A tryptophan on a helix, just ahead of a loop rich in proline and threonine, marks the site studied here on a large polyvalent protein-associated domain-containing protein from Bacillaceae. The binder is an antibody Fv. Every structure and binding outcome below is computed, not measured.

Target sequence: MKFDILKADEKFRYQLLSRMKQDCYYYLGNGGRNPENLWASNEEKQLKTMKELWKSFPPTDTPEWLTWEDIVSLESRMIGNSSQQTTLDLNS

Starting Fv: VH: QVQLVESGGGVVQPGRSLRLSCAASGFTFSYYYMHWVRQAPGKGLEWVAVIYPDGDQKSYIESVKGRFTISRDNSKNTLYLQMNSLRVEDTAVYYCALHRYSGGGPPFNWGQGTLVTVSS VL: DVVMTQSPLSLAVTLGQPASISCRSTQSLLSINGYTSVNWFQQRPGQSPRRLIYKRSNRDSGVPDRFSGSESGTDFTLKISRVEAEDVGLYYCMQDLLVTYTFGQGTKVEIK

Here is the predicted structure of the unmutated complex.
Amino acid sequence: MKFDILKADEKFRYQLLSRMKQDCYYYLGNGGRNPENLWASNEEKQLKTMKELWKSFPPTDTPEWLTWEDIVSLESRMIGNSSQQTTLDLNS
Amino acid sequence: QVQLVESGGGVVQPGRSLRLSCAASGFTFSYYYMHWVRQAPGKGLEWVAVIYPDGDQKSYIESVKGRFTISRDNSKNTLYLQMNSLRVEDTAVYYCALHRYSGGGPPFNWGQGTLVTVSS
Amino acid sequence: DVVMTQSPLSLAVTLGQPASISCRSTQSLLSINGYTSVNWFQQRPGQSPRRLIYKRSNRDSGVPDRFSGSESGTDFTLKISRVEAEDVGLYYCMQDLLVTYTFGQGTKVEIK
Repeated sequence: MKFDILKADEKFRYQLLSRMKQDCYYYLGNGGRNPENLWASNEEKQLKTMKELWKSFPPTDTPEWLTWEDIVSLESRMIGNSSQQTTLDLNS
Repeated sequence: QVQLVESGGGVVQPGRSLRLSCAASGFTFSYYYMHWVRQAPGKGLEWVAVIYPDGDQKSYIESVKGRFTISRDNSKNTLYLQMNSLRVEDTAVYYCALHRYSGGGPPFNWGQGTLVTVSS
Repeated sequence: DVVMTQSPLSLAVTLGQPASISCRSTQSLLSINGYTSVNWFQQRPGQSPRRLIYKRSNRDSGVPDRFSGSESGTDFTLKISRVEAEDVGLYYCMQDLLVTYTFGQGTKVEIK
């Protein structure tokens, strides 16, 4: 995708972040952890993009419906839970 | 509950360096932006720098760019300000500050401050 | 950059009378979340600053109800309905909409 979402206007970034948040909750619930339900189609890309979007707002004026704590919690639940035996011994 | 304790201030000559530390407790340090704010003797408040929760972005007031570096160690709940090439006008009490986004959330918190005096 | 300009810079008030401090920003401080990103701080002599008002008009915990904040466009006002002796000190407005905070110059409040 050539479009730079971080350079989009504030309303677009606000709406995209909201959609991406909703995608994460669907993924964790009725979406059965299927990454095709995520805007980015990949758990790591999804969370990375959400962090970038969140940080694109001023420090004291991030969207009130999503905190950094929320994003960290989603990351733990989406990536930390998707691992099998390899998470027990991640050396690199 | 929230505690912010600054240290590392002192008297130094112009051109020298100091490193300030701020020990944080009573909250999850890695969730929040952290700031340095200073107040020169008899003067008003001046914001100095901010660092993002994960430490990957930083912003500074123009007068300290290239000389000061804000950093954080989330594993030690500690905020830092490395001050190089100090000038007399950097003389101030330096406060570590936590500013939480809030509608009714946690208050804006300050430490007690640490005095930096730059003089010959 | 946003400039916050306070007036007056010094204010002498009779005990029990109202006081009003103005702050003007060079641009709108309306956030994407629909509130106005203006804070008011008090610094009593020899003390660290404390927040009184956030988001233009919300009192911080433990702040007496004699303190209130309001706006008209880019003009913001802190009001003290009845000044008490403990209200002596410096008062600052601050914007926190942008990446960097900016403070007003400060207003010294004293009893005449």

Numbering is sequential along each chain. Binder residues are labelled heavy or light, and unlabelled residues belong to the target. Each trial is compared with the parent, the best design up to that point.

## Trial 1

If light S31D/N33L is applied, predicted binding falls sharply. In the parent, both CDR-L1 residues hydrogen-bond to target D61, and light N33 also reaches the backbone of T62 and E64. The variant has no reliable pose. Charge repulsion from D61 and lost hydrogen bonds are both plausible causes, which this trial cannot separate.

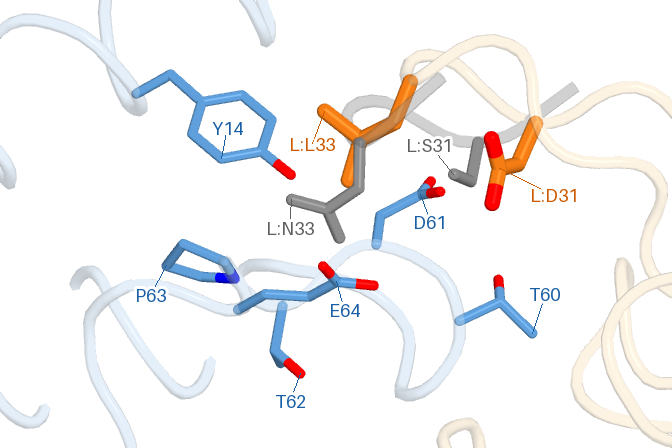
Light S31D/N33L near target D61, T62 and E64, with old side chains in gray, new ones in orange and target residues in blue. Dashes in these pictures mark polar contacts in a single prediction; some don't hold up in repeat predictions, and the text doesn't count them.

## Trial 2

Following heavy D54L, the complex shows greatly impaired predicted binding. The CDR-H2 aspartate forms a salt bridge with target K55 and rests against W68. Leucine cannot pair with the lysine's charge, which probably explains why no dependable pose emerges.

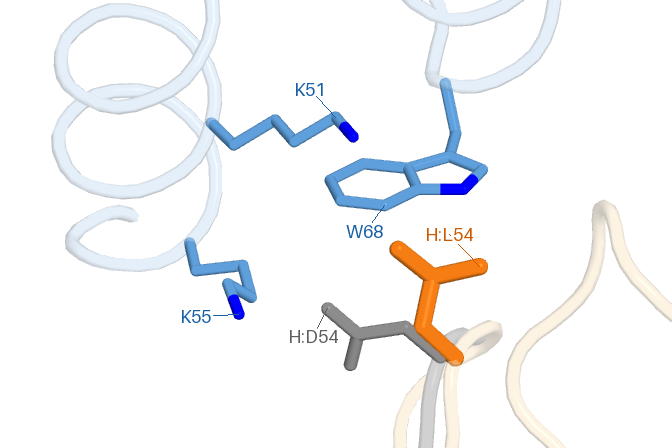
Heavy D54L, laid onto the parent's pose, with target K51, K55 and W68.

## Trial 3

Heavy Y33K/light Y35W rates as a heavy loss for predicted binding. Heavy Y33, in CDR-H1, lies against target W54 and P59, while light Y35 has no stable contact. The variant cannot be placed with confidence. Lysine seems ill-suited to that nonpolar patch, although the added tryptophan may also contribute.

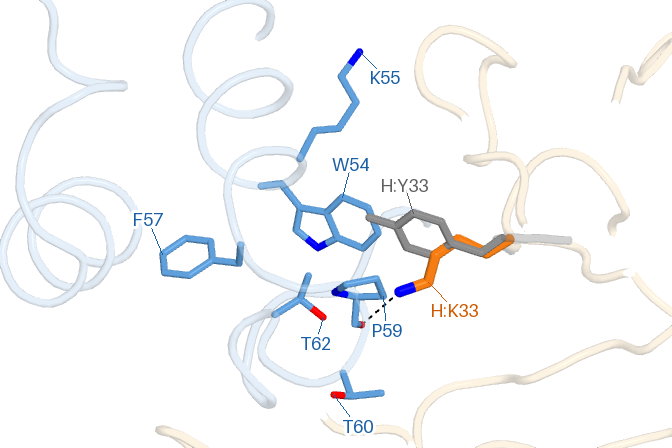
Heavy Y33K with target W54, P59 and neighbouring residues.

## Trial 4

For light I32N, the computed binding call is weakened. The isoleucine packs against target E10, Y14 and F57. Asparagine keeps the backbone hydrogen bond to D61 and adds a bond to E10, but leaves the aromatic rings, and nearby light-chain contacts lapse. Nonpolar packing appears to be worth more here than the new bond.

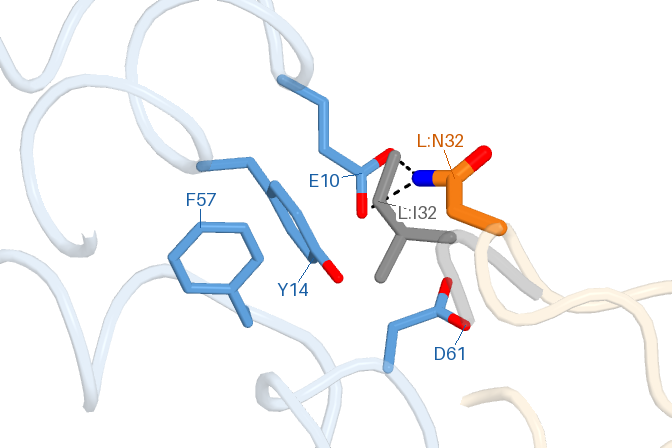
Light I32N with target E10, Y14, F57 and D61.

## Trial 5

If heavy Y52L is introduced, modelled binding drops steeply. The CDR-H2 tyrosine lies along target K55, and leucine yields no trustworthy pose. A broad ring may support the lysine's hydrocarbon stem better than a branched side chain can.

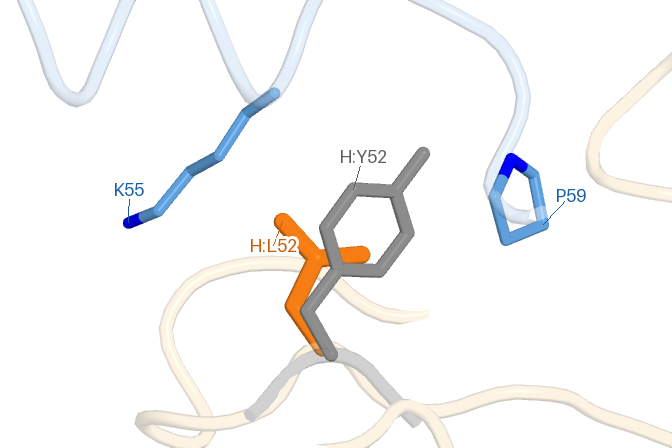
Heavy Y52L with target K55 and P59.

## Trial 6

Following heavy Y101Q, the complex shows improved predicted binding. The CDR-H3 tyrosine only packs against target T60, whereas glutamine contacts T62 and hydrogen-bonds to its side chain and backbone. A flexible amide seems to suit the loop's polar groups better. The change is carried forward.

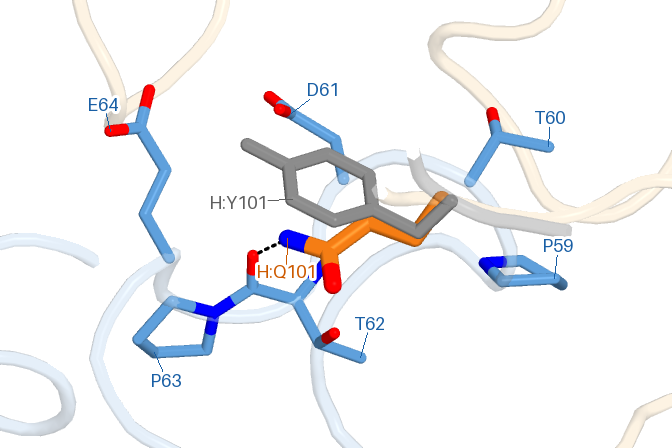
Heavy Y101Q beside the target loop from P59 to E64.

## Trial 7

Heavy Y33F rates as a gain for predicted binding. Phenylalanine keeps the packing on target W54 and P59 and adds T62. Nearby, heavy V50 meets P59, and heavy Y52 gains hydrogen bonds to the backbone of K55 and F57. Removing the hydroxyl may let the ring and its neighbours settle closer. This variant becomes the parent.

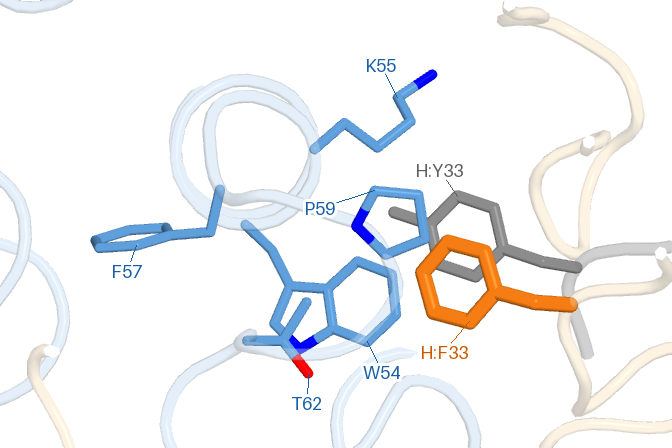
Heavy Y33F with target W54, P59 and T62.

## Trial 8

For light N33G/Y101L, the computed binding call is greatly weakened. Glycine removes the amide that bonds to target D61, T62 and E64, and leucine replaces the CDR-L3 ring resting on T60. No reliable pose results, and either change could be responsible.

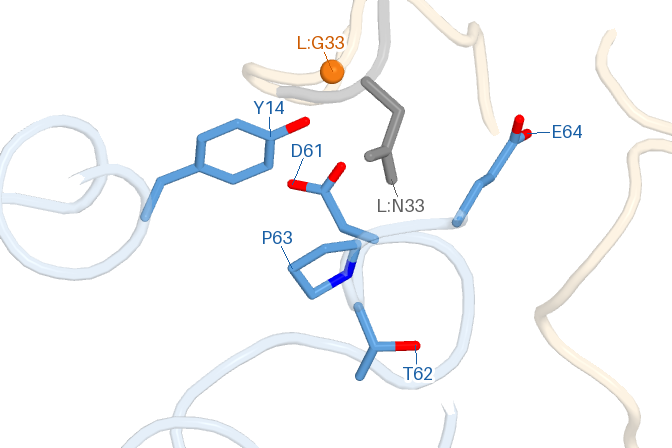
Light N33G with target Y14 and the loop from D61 to E64.

## Trial 9

If light Y101W is applied, predicted binding stays about level. Tryptophan packs against target T60 as tyrosine does, while heavy Y52 and heavy Q57 lose hydrogen bonds to the target backbone. The larger ring appears tolerated without benefit, and the parent is retained.

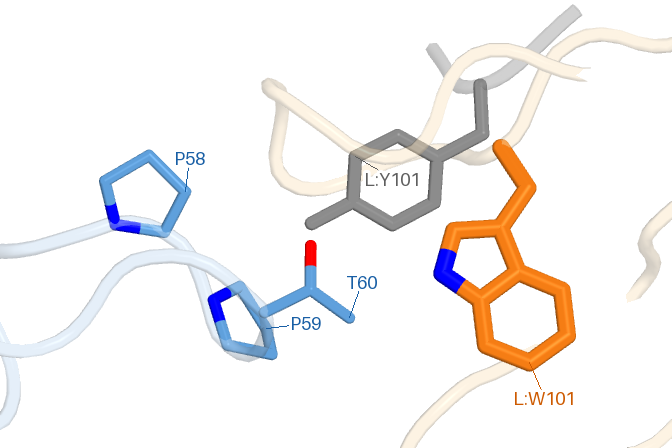
Light Y101W with target P58, P59 and T60.

## Trial 10

Following light N33E, the complex shows essentially unchanged predicted binding. Glutamate gives up the asparagine's bonds to the target loop and sits near the like-charged E64, but it packs against Y14 and hydrogen-bonds to it. Light S31 also loses its bond to D61. The Y14 contact may compensate, suggesting that a polar residue has more than one way to fit here. The parent stands.

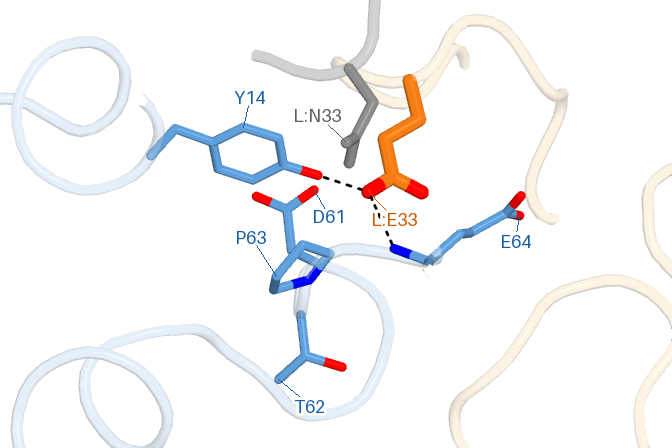
Light N33E with target Y14, D61 and E64.

## Trial 11

Heavy P53V rates as a loss for predicted binding. Valine contacts target W54 and W68, as proline does. However, heavy Y52 loses its bonds to the target backbone and heavy D54 leaves W68, although heavy Q101 gains a bond to the T62 backbone. Proline's rigidity probably holds CDR-H2 in a shape that serves its neighbours.

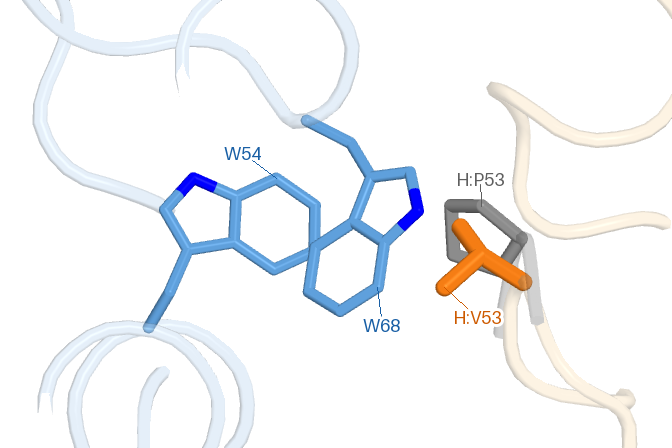
Heavy P53V with target W54 and W68.

## Trial 12

For heavy Y52V, the computed binding call is weakened. In this parent, the tyrosine packs against target K55 and P59 and hydrogen-bonds to the backbone of K55 and F57. Valine keeps only the K55 packing. Like leucine, it lacks the ring and hydroxyl, which likely accounts for the decline.

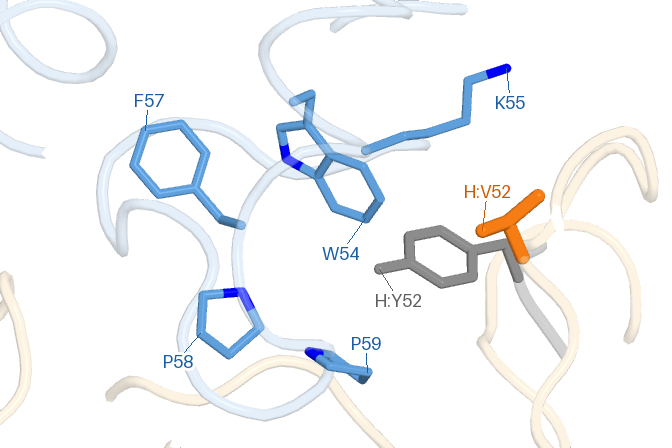
Heavy Y52V with target K55, F57 and P59.

## Trial 13

If heavy S30D/light L97F is introduced, modelled binding falls sharply. Heavy position 30 only grazes target W68, before and after. Light L97 brushes P58 and D61, and phenylalanine brushes P58 alone. These marginal contacts do not explain so large a drop.

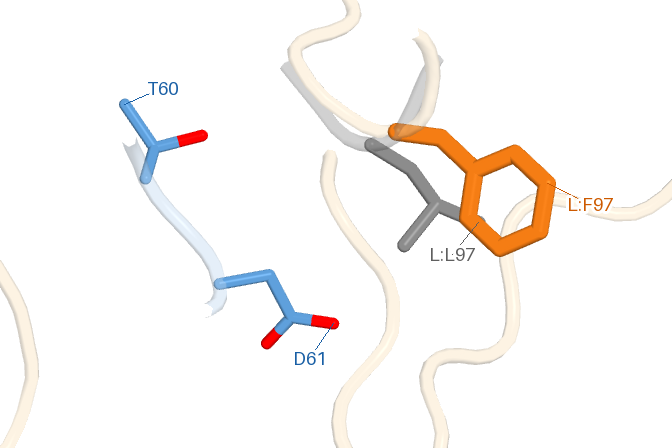
Light L97F with target T60 and D61.

## Trial 14

Following light I32F/N33Q, the complex shows improved predicted binding. Phenylalanine keeps the packing on target E10 and Y14 and adds K11, though the backbone bond to D61 lapses. Glutamine preserves the asparagine's hydrogen bonds, adds one to the D61 backbone, and packs against Y14 and P63. The larger side chains appear to bridge helix and loop more fully, but neither can be credited alone. Both are carried forward.

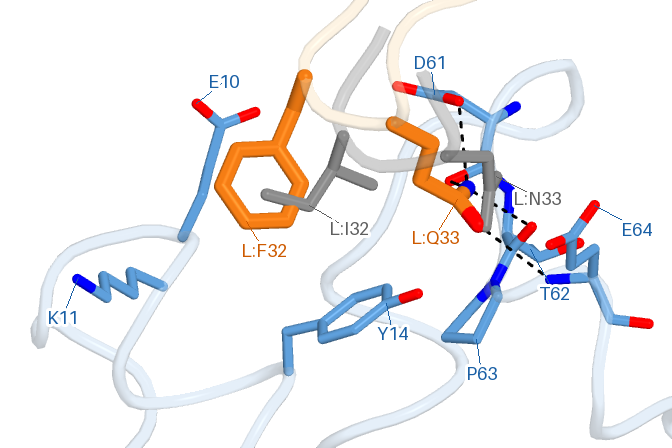
Light I32F/N33Q with target E10, K11, Y14 and the loop from D61 to E64.

## Trial 15

Heavy R100F/light Y101W rates as a loss for predicted binding. Heavy position 100 has no stable target contact in either form, and the tryptophan loses the tyrosine's contact with T60. Heavy Y31, V50 and Q101 also shed contacts. Light Y101W alone is neutral in an earlier parent, so the cause may be heavy R100F, the combination or the altered background.

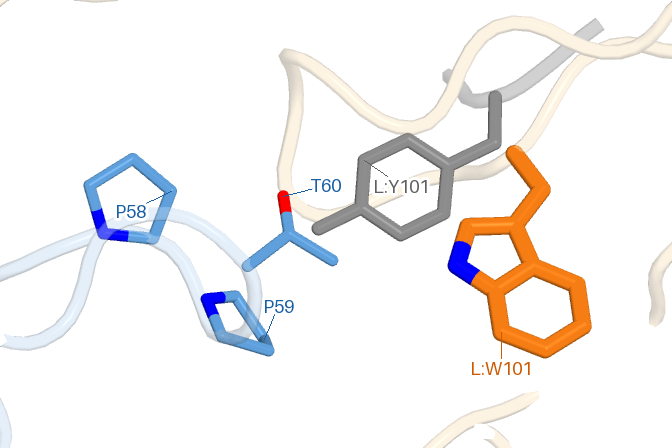
Light Y101W with target P58, P59 and T60.

## Trial 16

For light S31N, the computed binding call is about the same. Serine scarcely reaches target D61 in this parent, whereas asparagine packs against it and forms a hydrogen bond. Heavy Q101 gains a bond to the L66 backbone, but heavy Y31 leaves V72. The new contacts bring no clear net benefit, and the parent is retained.

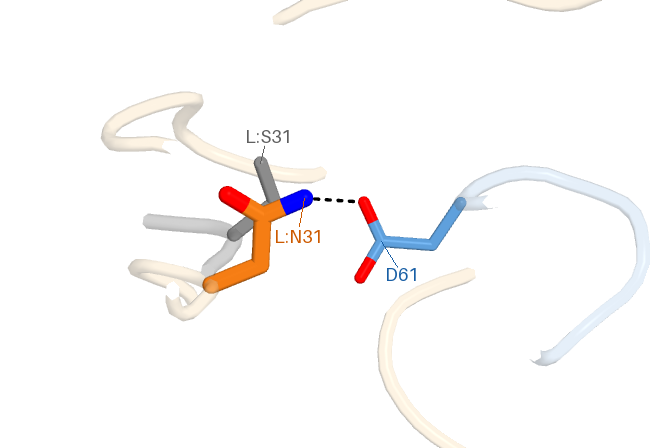
Light S31N with target D61.

## Final design and target preferences

The best design comes from trial 14 and carries heavy Y33F/Y101Q and light I32F/N33Q. Its predicted binding is far better than that of the starting Fv, and its interface is modelled with confidence.

Final Fv: VH: QVQLVESGGGVVQPGRSLRLSCAASGFTFSYYFMHWVRQAPGKGLEWVAVIYPDGDQKSYIESVKGRFTISRDNSKNTLYLQMNSLRVEDTAVYYCALHRQSGGGPPFNWGQGTLVTVSS VL: DVVMTQSPLSLAVTLGQPASISCRSTQSLLSFQGYTSVNWFQQRPGQSPRRLIYKRSNRDSGVPDRFSGSESGTDFTLKISRVEAEDVGLYYCMQDLLVTYTFGQGTKVEIK

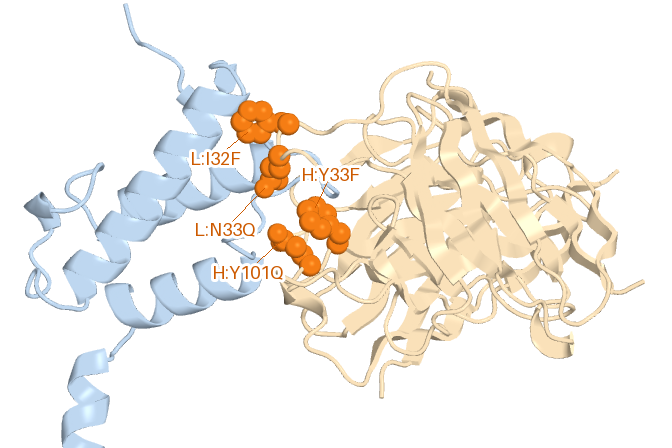
The final complex, with the target in pale blue, the binder in pale orange and side chains that differ from the start as orange spheres.

Around target W54, P59 and W68, the predictions favor phenylalanine at heavy 33 and a rigid proline at heavy 53. At K55 they favor the ring and hydroxyl of heavy Y52 and the negative charge of heavy D54, whose salt bridge is joined by one from the untested heavy D56.

Along the target loop from D61 to E64, the predictions favor polar side chains that can bond to the backbone, with glutamine at heavy 101 and light 33. The helix bearing E10, K11 and Y14 appears to want a nonpolar residue at light 32, where phenylalanine does well alongside light Q33. An aromatic ring at light 101 covers T60, with no predicted advantage from enlarging it.

The predictions disfavor aliphatic replacements at heavy 52, 53 and 54, and asparagine at light 32. Lysine at heavy 33, aspartate at light 31, and leucine or glycine at light 33 also warrant caution, although each is tested only alongside another change.